Antibody Fv variants against PqqD

An arginine on a helix of the target, held between acidic side chains of the antibody's heavy chain, marks this site on coenzyme PQQ synthesis protein D (PqqD) from Clostridia. The structures and binding effects described here all come from computation, not experiment.

Target: MFNNSKKQENFLLYIPVKKHKAFEEKNNRVYLIFHHDKLIEKIARKLFKKPAITDIELDELGSEVWRLIDGDKNILQIVEKMREKFGEKCEPVNERLILFIRYLNKRNWINFKKSI

Starting Fv: VH: QVQLVQSGAEVKKPGASVKVSCKASGYTFTDLEYHWVRQAPGQGLEWMGYIDVGYGTTSYHQNFKDRVTMTRDTSISTAYMELSRLRSDDTAVYYCARPGLLMENPEDWLIWGQGTTVTVSS VL: DIVMSQSPSSLSASVGDRVTITCKSSQSLYNSNIDEDELAWYQQKPGKSPKLLIYWASNRISGVPDRFSGSGSGTDFTLTISSLQPEDFATYYCQQDYKGWTFGQGTKLEIK

Predicted complex (target, then binder):
Amino acid sequence: MFNNSKKQENFLLYIPVKKHKAFEEKNNRVYLIFHHDKLIEKIARKLFKKPAITDIELDELGSEVWRLIDGDKNILQIVEKMREKFGEKCEPVNERLILFIRYLNKRNWINFKKSI
Amino acid sequence: QVQLVQSGAEVKKPGASVKVSCKASGYTFTDLEYHWVRQAPGQGLEWMGYIDVGYGTTSYHQNFKDRVTMTRDTSISTAYMELSRLRSDDTAVYYCARPGLLMENPEDWLIWGQGTTVTVSS
Amino acid sequence: DIVMSQSPSSLSASVGDRVTITCKSSQSLYNSNIDEDELAWYQQKPGKSPKLLIYWASNRISGVPDRFSGSGSGTDFTLTISSLQPEDFATYYCQQDYKGWTFGQGTKLEIK
Repeated sequence: MFNNSKKQENFLLYIPVKKHKAFEEKNNRVYLIFHHDKLIEKIARKLFKKPAITDIELDELGSEVWRLIDGDKNILQIVEKMREKFGEKCEPVNERLILFIRYLNKRNWINFKKSI
Repeated sequence: QVQLVQSGAEVKKPGASVKVSCKASGYTFTDLEYHWVRQAPGQGLEWMGYIDVGYGTTSYHQNFKDRVTMTRDTSISTAYMELSRLRSDDTAVYYCARPGLLMENPEDWLIWGQGTTVTVSS
Repeated sequence: DIVMSQSPSSLSASVGDRVTITCKSSQSLYNSNIDEDELAWYQQKPGKSPKLLIYWASNRISGVPDRFSGSGSGTDFTLTISSLQPEDFATYYCQQDYKGWTFGQGTKLEIK
């Protein structure tokens, strides 16, 4: 018996789209890359020796979710692909994916387009 | 299992500063942000602010913005909170908290450090 | 700042009782981008870090017993424990996650 809320079911139909475009793959992991290239940041780097680039490593499951965010698949389709690839390892995938997508959205690293 | 390990207890005099560290340990995982929350003896939870891991952007609660500095070092998976001009009513347990994105352990959705006791007394 | 008002501040109840804790925010917590209210409920036992029970008003974290349920929307939210157990003795906090974090003042649940 499925125990999903109606709000979660609606959210599963949302289509995530990458907004943060600077990323790379290394050692089968996705790294999100943040360039500190604004003029004010460049001045701070020279004066305070701060790094020019920060990266954030996504874990194995997060890396695959990021790869699946293509502006075409809705969240339910991403759930299905995660189950196909990882099986029990990703369960409970609905709850995990919803939280991960929410945090990506709050950071403005993704956005949504509505499905029909 | 991912854990947030905080630095040890501190005893400070009024007017001093304290810097608390919060280190993520365990396997590689996704760090998005670090929050800092304190709890005075017998009191509720008080949010102090957060730092975004990507750009290092901070958002401080109004009550702390003139005295708190939050930083992070992504190369060692560590966040820092520094509180200056300490007063006796800053005596509290200070927690770091971080969204957990490890899908292997559902208990890790939001991970809290063990807390750091800071005592401010003359 | 979004102010969170929690009621009651303390509560005594017996094992098996139905317990209700309410939380009111000073402004709507509804996020139209995700169609959810960004309200969470935490349990904290003495000497321990807080533990997340419910996110987005009504969604139980995996492993949280079915007797815990959240409801409400906009500015008015409720945590219900349908059949109180001895291990549910704790302090409960609501928390908005809409704009920074703000915690309610807490509800101390004491078991008779």

Numbering runs sequentially along each chain, not by an antibody scheme. Binder residues are marked heavy or light, and all others belong to the target. Each mutant is built on and compared with the template, the best design so far.

Light D35E lengthens a CDR-L1 aspartate that grazes target K7 and Y14. Versus the template, the mutant is predicted to bind worse. Its placement on the target is too uncertain to support a structural explanation, and light D35 stays.

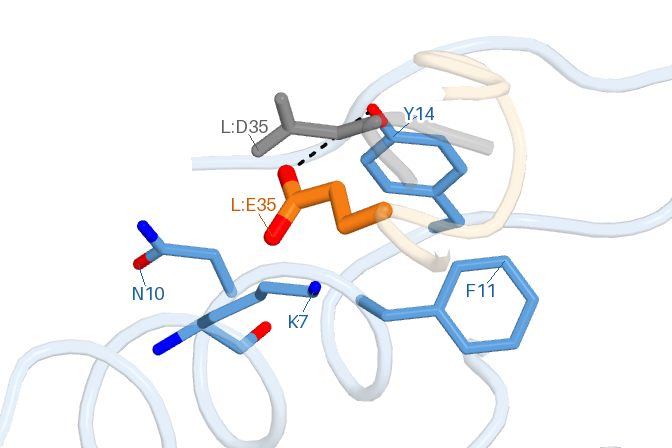
Light D35E near target K7, F11 and Y14, with the old side chain gray, the new one orange and target residues blue. Dashes in these pictures mark polar contacts in a single prediction; some don't hold up in repeat predictions, and the text doesn't count them.

Heavy E104D shortens a CDR-H3 glutamate whose backbone hydrogen-bonds to target R96. The change helps predicted binding and enters the template. The aspartate keeps that bond, lies against target D59, E60 and L61, and hydrogen-bonds to the backbone of E60 and L61. It probably caps the start of the helix there, where exposed amides can favor a carboxylate despite acidic neighbors.

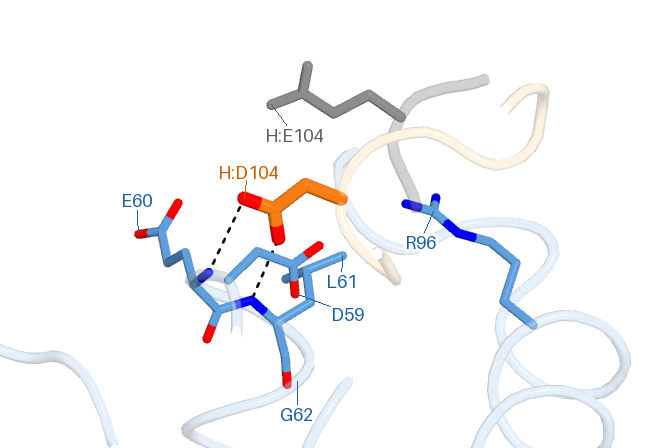
Heavy E104D beside target D59, E60, L61 and R96, with the old binder laid onto the new pose.

Heavy Y55D replaces a CDR-H2 tyrosine that rests on target F34 and H36. It produces weaker computed binding and is dropped. The aspartate still reaches H36 but loses F34 and sits near target E41, while the salt bridge from heavy E33 to target R107 disappears. Lost packing and charge repulsion are likely causes.

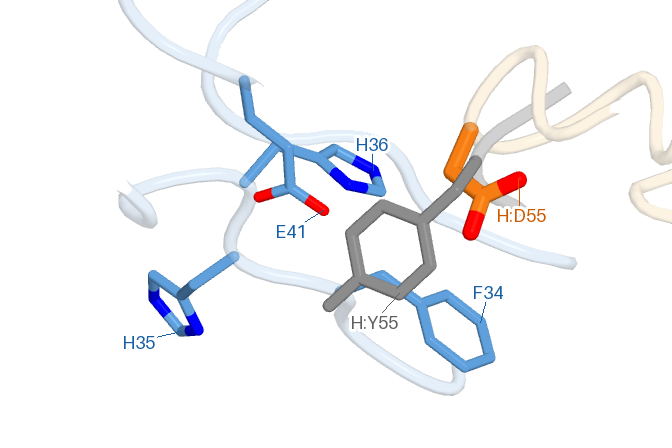
Heavy Y55D with target F34, H36 and E41.

Heavy L102G removes a CDR-H3 side chain at a position that only brushes target D59. The mutant is expected to stick about as well as the template, which is retained. Glycine makes the same marginal contact, suggesting that the leucine adds little.

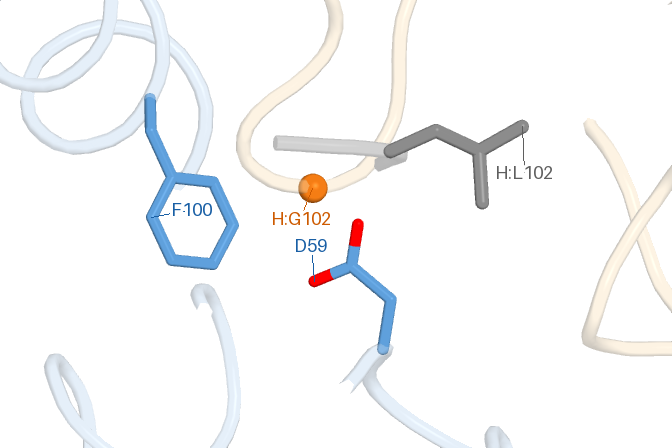
Heavy L102G with target D59 and F100.

Heavy L102E puts an acid in place of that same leucine beside target D59. Modelled recognition of the target is better, and this becomes the template. The glutamate also only skims D59, itself an acid, so the contacts do not explain the gain.

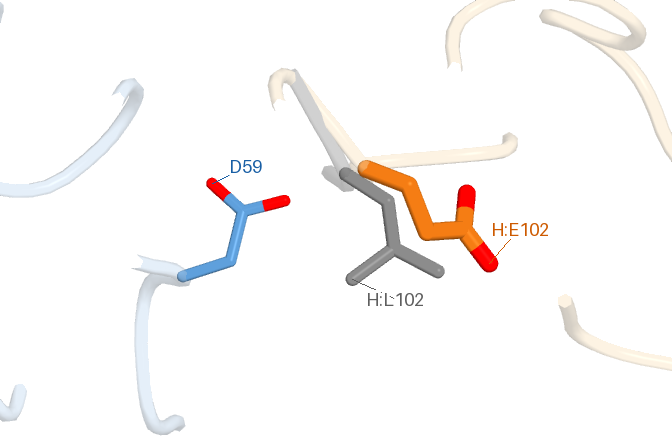
Heavy L102E beside target D59.

Heavy F29N, P99K and D104E alter residues that touch target E57, Y103 and the D59 to L61 stretch, respectively. Introducing them lowers predicted affinity, and none is kept. The pose shifts, and the lysine gives up Y103 and lies near target K106, a plausible source of repulsion. The asparagine adds a backbone hydrogen bond with E57, and the glutamate here keeps the aspartate's contacts. No substitution can be blamed alone.

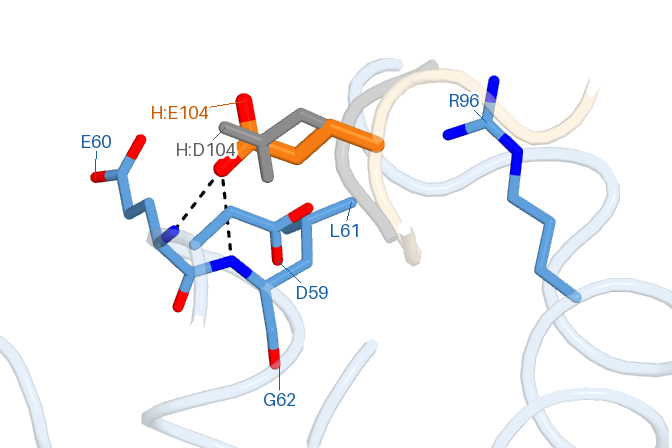
Heavy D104E with target D59, E60, L61 and R96.

Light S32T and D35N change residues that graze the target, the first at K114 and the second at K7 and Y14. With them comes light Y55N, at a framework tyrosine lying across target I98, L99 and R102. The mutant is predicted to bind far worse than the template and is set aside. Light T32 has no lasting contact, light N35 just reaches Y14, and light N55 only brushes L99. Losing the ring's packing is the likeliest cause, though it is not tested separately.

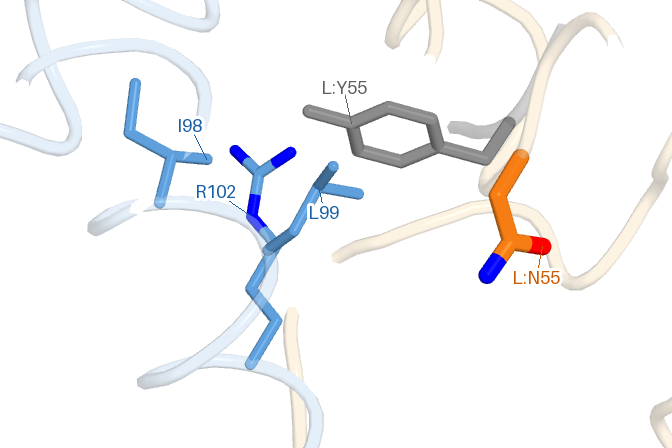
Light Y55N with target I98, L99 and R102.

Heavy G54V, G56D and P99V replace a glycine whose backbone bonds to target H36, a glycine with no stable contact, and the proline against target Y103. Together they help computed binding, and all are carried forward. In a shifted pose, heavy V54 sits against target F34, I56 and W109, heavy V99 keeps Y103, and heavy D56 has no regular partner. Heavy L32 and L101 also gain packing against target W109 and L104, respectively. Better burial of this nonpolar surface may explain the result, but credit belongs to the set.

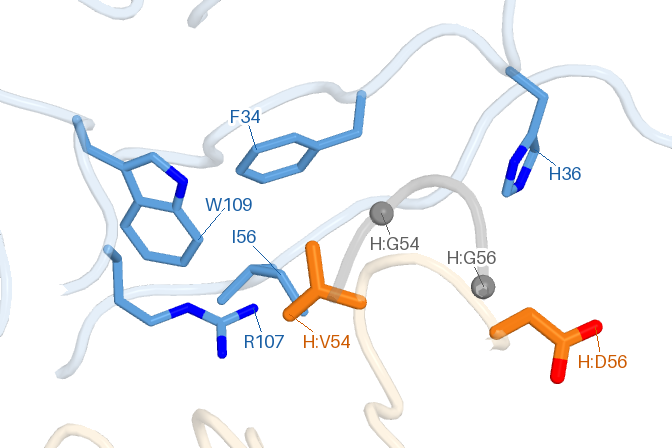
Heavy G54V and G56D with target F34, H36, I56 and W109.

Heavy W109F shrinks the CDR-H3 aromatic that leans on target L99 and Y103. The prediction is essentially unaltered binding, so the template stands. Phenylalanine reaches the same residues, which suggests the full indole is unnecessary.

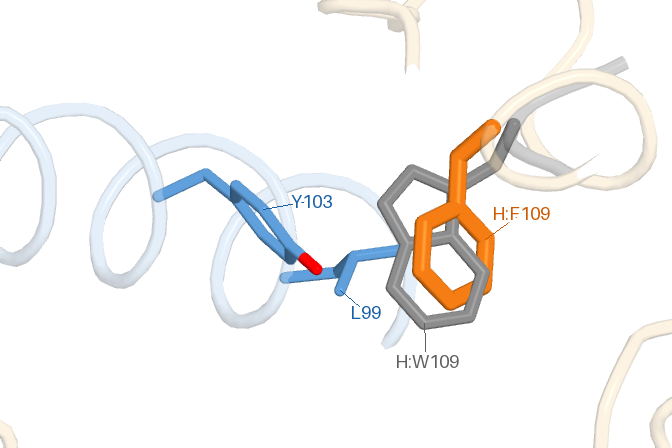
Heavy W109F with target L99 and Y103.

Heavy F29N, V54I and D104P change the phenylalanine against target R29, E57 and D59, the valine against F34, I56 and W109, and the aspartate bonded to the E60 and L61 backbone. This mutant is expected to stick less well than the template and is discarded. Heavy N29 holds only E57, heavy I54 loses I56, and heavy P104 merely grazes target R96. Proline has neither a carboxylate nor a backbone NH, so lost hydrogen bonding is a likely cost, although the other substitutions may contribute.

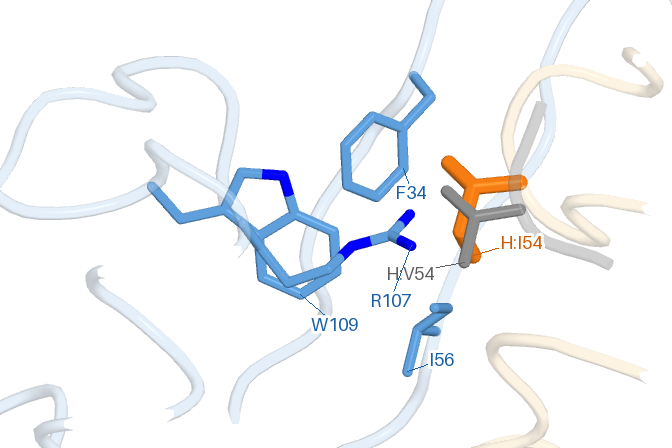
Heavy V54I with target F34, I56 and W109.

Heavy M103F replaces a CDR-H3 methionine nestled among target L61, G62, R96, L97 and F100. Modelled recognition is poorer, and methionine stays. The ring keeps these contacts and also reaches target V65 and M82, but heavy L101 loses its packing with target L104, as does heavy D104 with target E60. A rigid ring may fit the pocket only at its neighbors' expense.

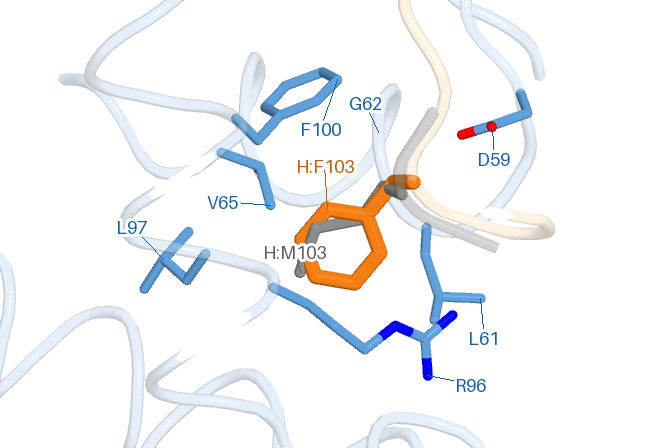
Heavy M103F among target L61, V65, R96, L97 and F100.

Heavy T30N, Y55M and W109V come together. The threonine touches target I56 and bonds to the E57 backbone, the tyrosine meets target F34 and bonds to target W109, and the tryptophan covers target L99 and Y103. Introducing the set raises predicted affinity, making it the template. Heavy N30 is left with faint contacts, heavy M55 rests on target H36, and heavy V109 retains L99 and Y103. Heavy Y27 and F29 gain hydrogen bonds to target E57, but these also appear with heavy W109F, which brings no gain, so the cause is unclear.

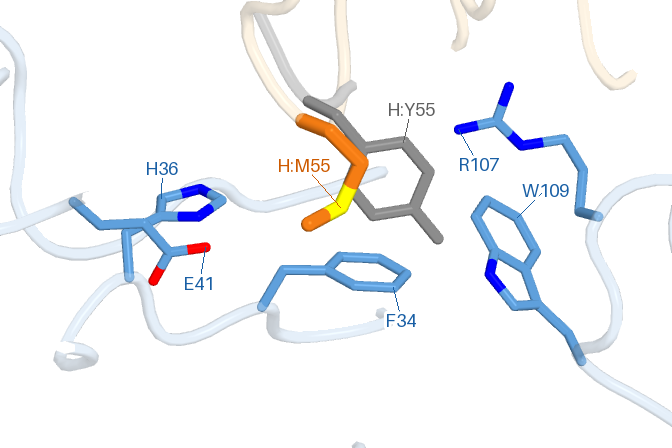
Heavy Y55M with target F34, H36 and W109.

Heavy M55D, E102P and M103F replace the methionine on target H36, the glutamate near target D59, and the methionine in the pocket by target L61 and F100. Versus the template, computed binding is worse, and none is adopted. The aspartate only skims target H36 and E41, the proline brushes F100, and the phenylalanine again extends to target M82. Heavy D55 and F103 each lower predicted binding alone in earlier templates, so both probably contribute. The proline's effect is unknown.

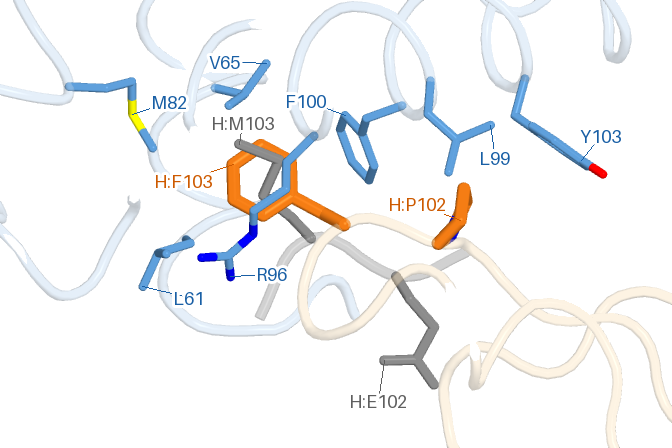
Heavy M103F and E102P with target L61, V65, M82, R96 and F100.

Heavy Y27R joins light I34L and E36R. The tyrosine hydrogen-bonds to target E57, the isoleucine touches target F112 and bonds through its backbone to Y14, and the glutamate forms a salt bridge with target K7. The combination is roughly neutral for predicted binding, and the template is unchanged. Heavy R27 lets go of the target, light L34 adds target N105, and light R36 trades the salt bridge for a bond to the K7 backbone and packing against K7 and F11. Gains and losses may cancel.

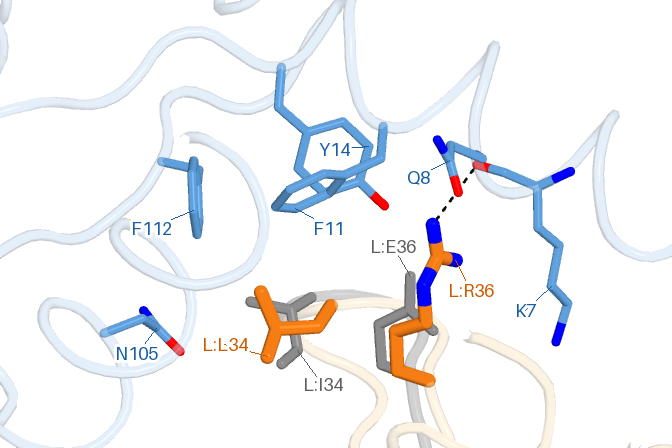
Light I34L and E36R with target K7, F11, Y14, N105 and F112.

The best design overall carries heavy T30N, G54V, Y55M, G56D, P99V, L102E, E104D and W109V, with the light chain unchanged. It is predicted to bind far better than the start, and its interface is modelled with confidence.

Final Fv: VH: QVQLVQSGAEVKKPGASVKVSCKASGYTFNDLEYHWVRQAPGQGLEWMGYIDVVMDTTSYHQNFKDRVTMTRDTSISTAYMELSRLRSDDTAVYYCARVGLEMDNPEDVLIWGQGTTVTVSS VL: DIVMSQSPSSLSASVGDRVTITCKSSQSLYNSNIDEDELAWYQQKPGKSPKLLIYWASNRISGVPDRFSGSGSGTDFTLTISSLQPEDFATYYCQQDYKGWTFGQGTKLEIK

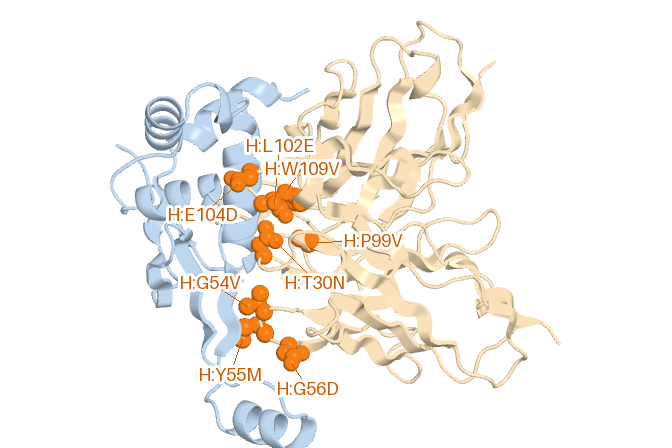
The whole final complex, with the target pale blue, the binder pale orange and side chains that differ from the start as orange spheres.

The predictions favor a binder anchored by CDR-H3. They prefer flexible methionine at heavy 103, in the pocket lined by target L61, L97 and F100, and aspartate at heavy 104, against the backbone of target E60 and L61. Heavy L101 covers adjoining nonpolar surface. Glutamate is favored at heavy 102 for no evident structural reason. The best combinations place valine at heavy 54, against target F34, I56 and W109, and uncharged packing side chains at heavy 55, 99 and 109, the last tolerating several sizes.

Around this core, the favored models keep aromatic light Y55 over target L99 and R102. They also pair heavy E33 and D52 with target R107, and light E38 and D97 with target R102 and K106, though no mutant substitutes these acids. The predictions argue against aspartate at heavy 55, phenylalanine at heavy 103 and, with an uncertain pose, glutamate at light 35. On the evidence of combined substitutions only, they also disfavor lysine at heavy 99, proline at heavy 104 and asparagine at light 55.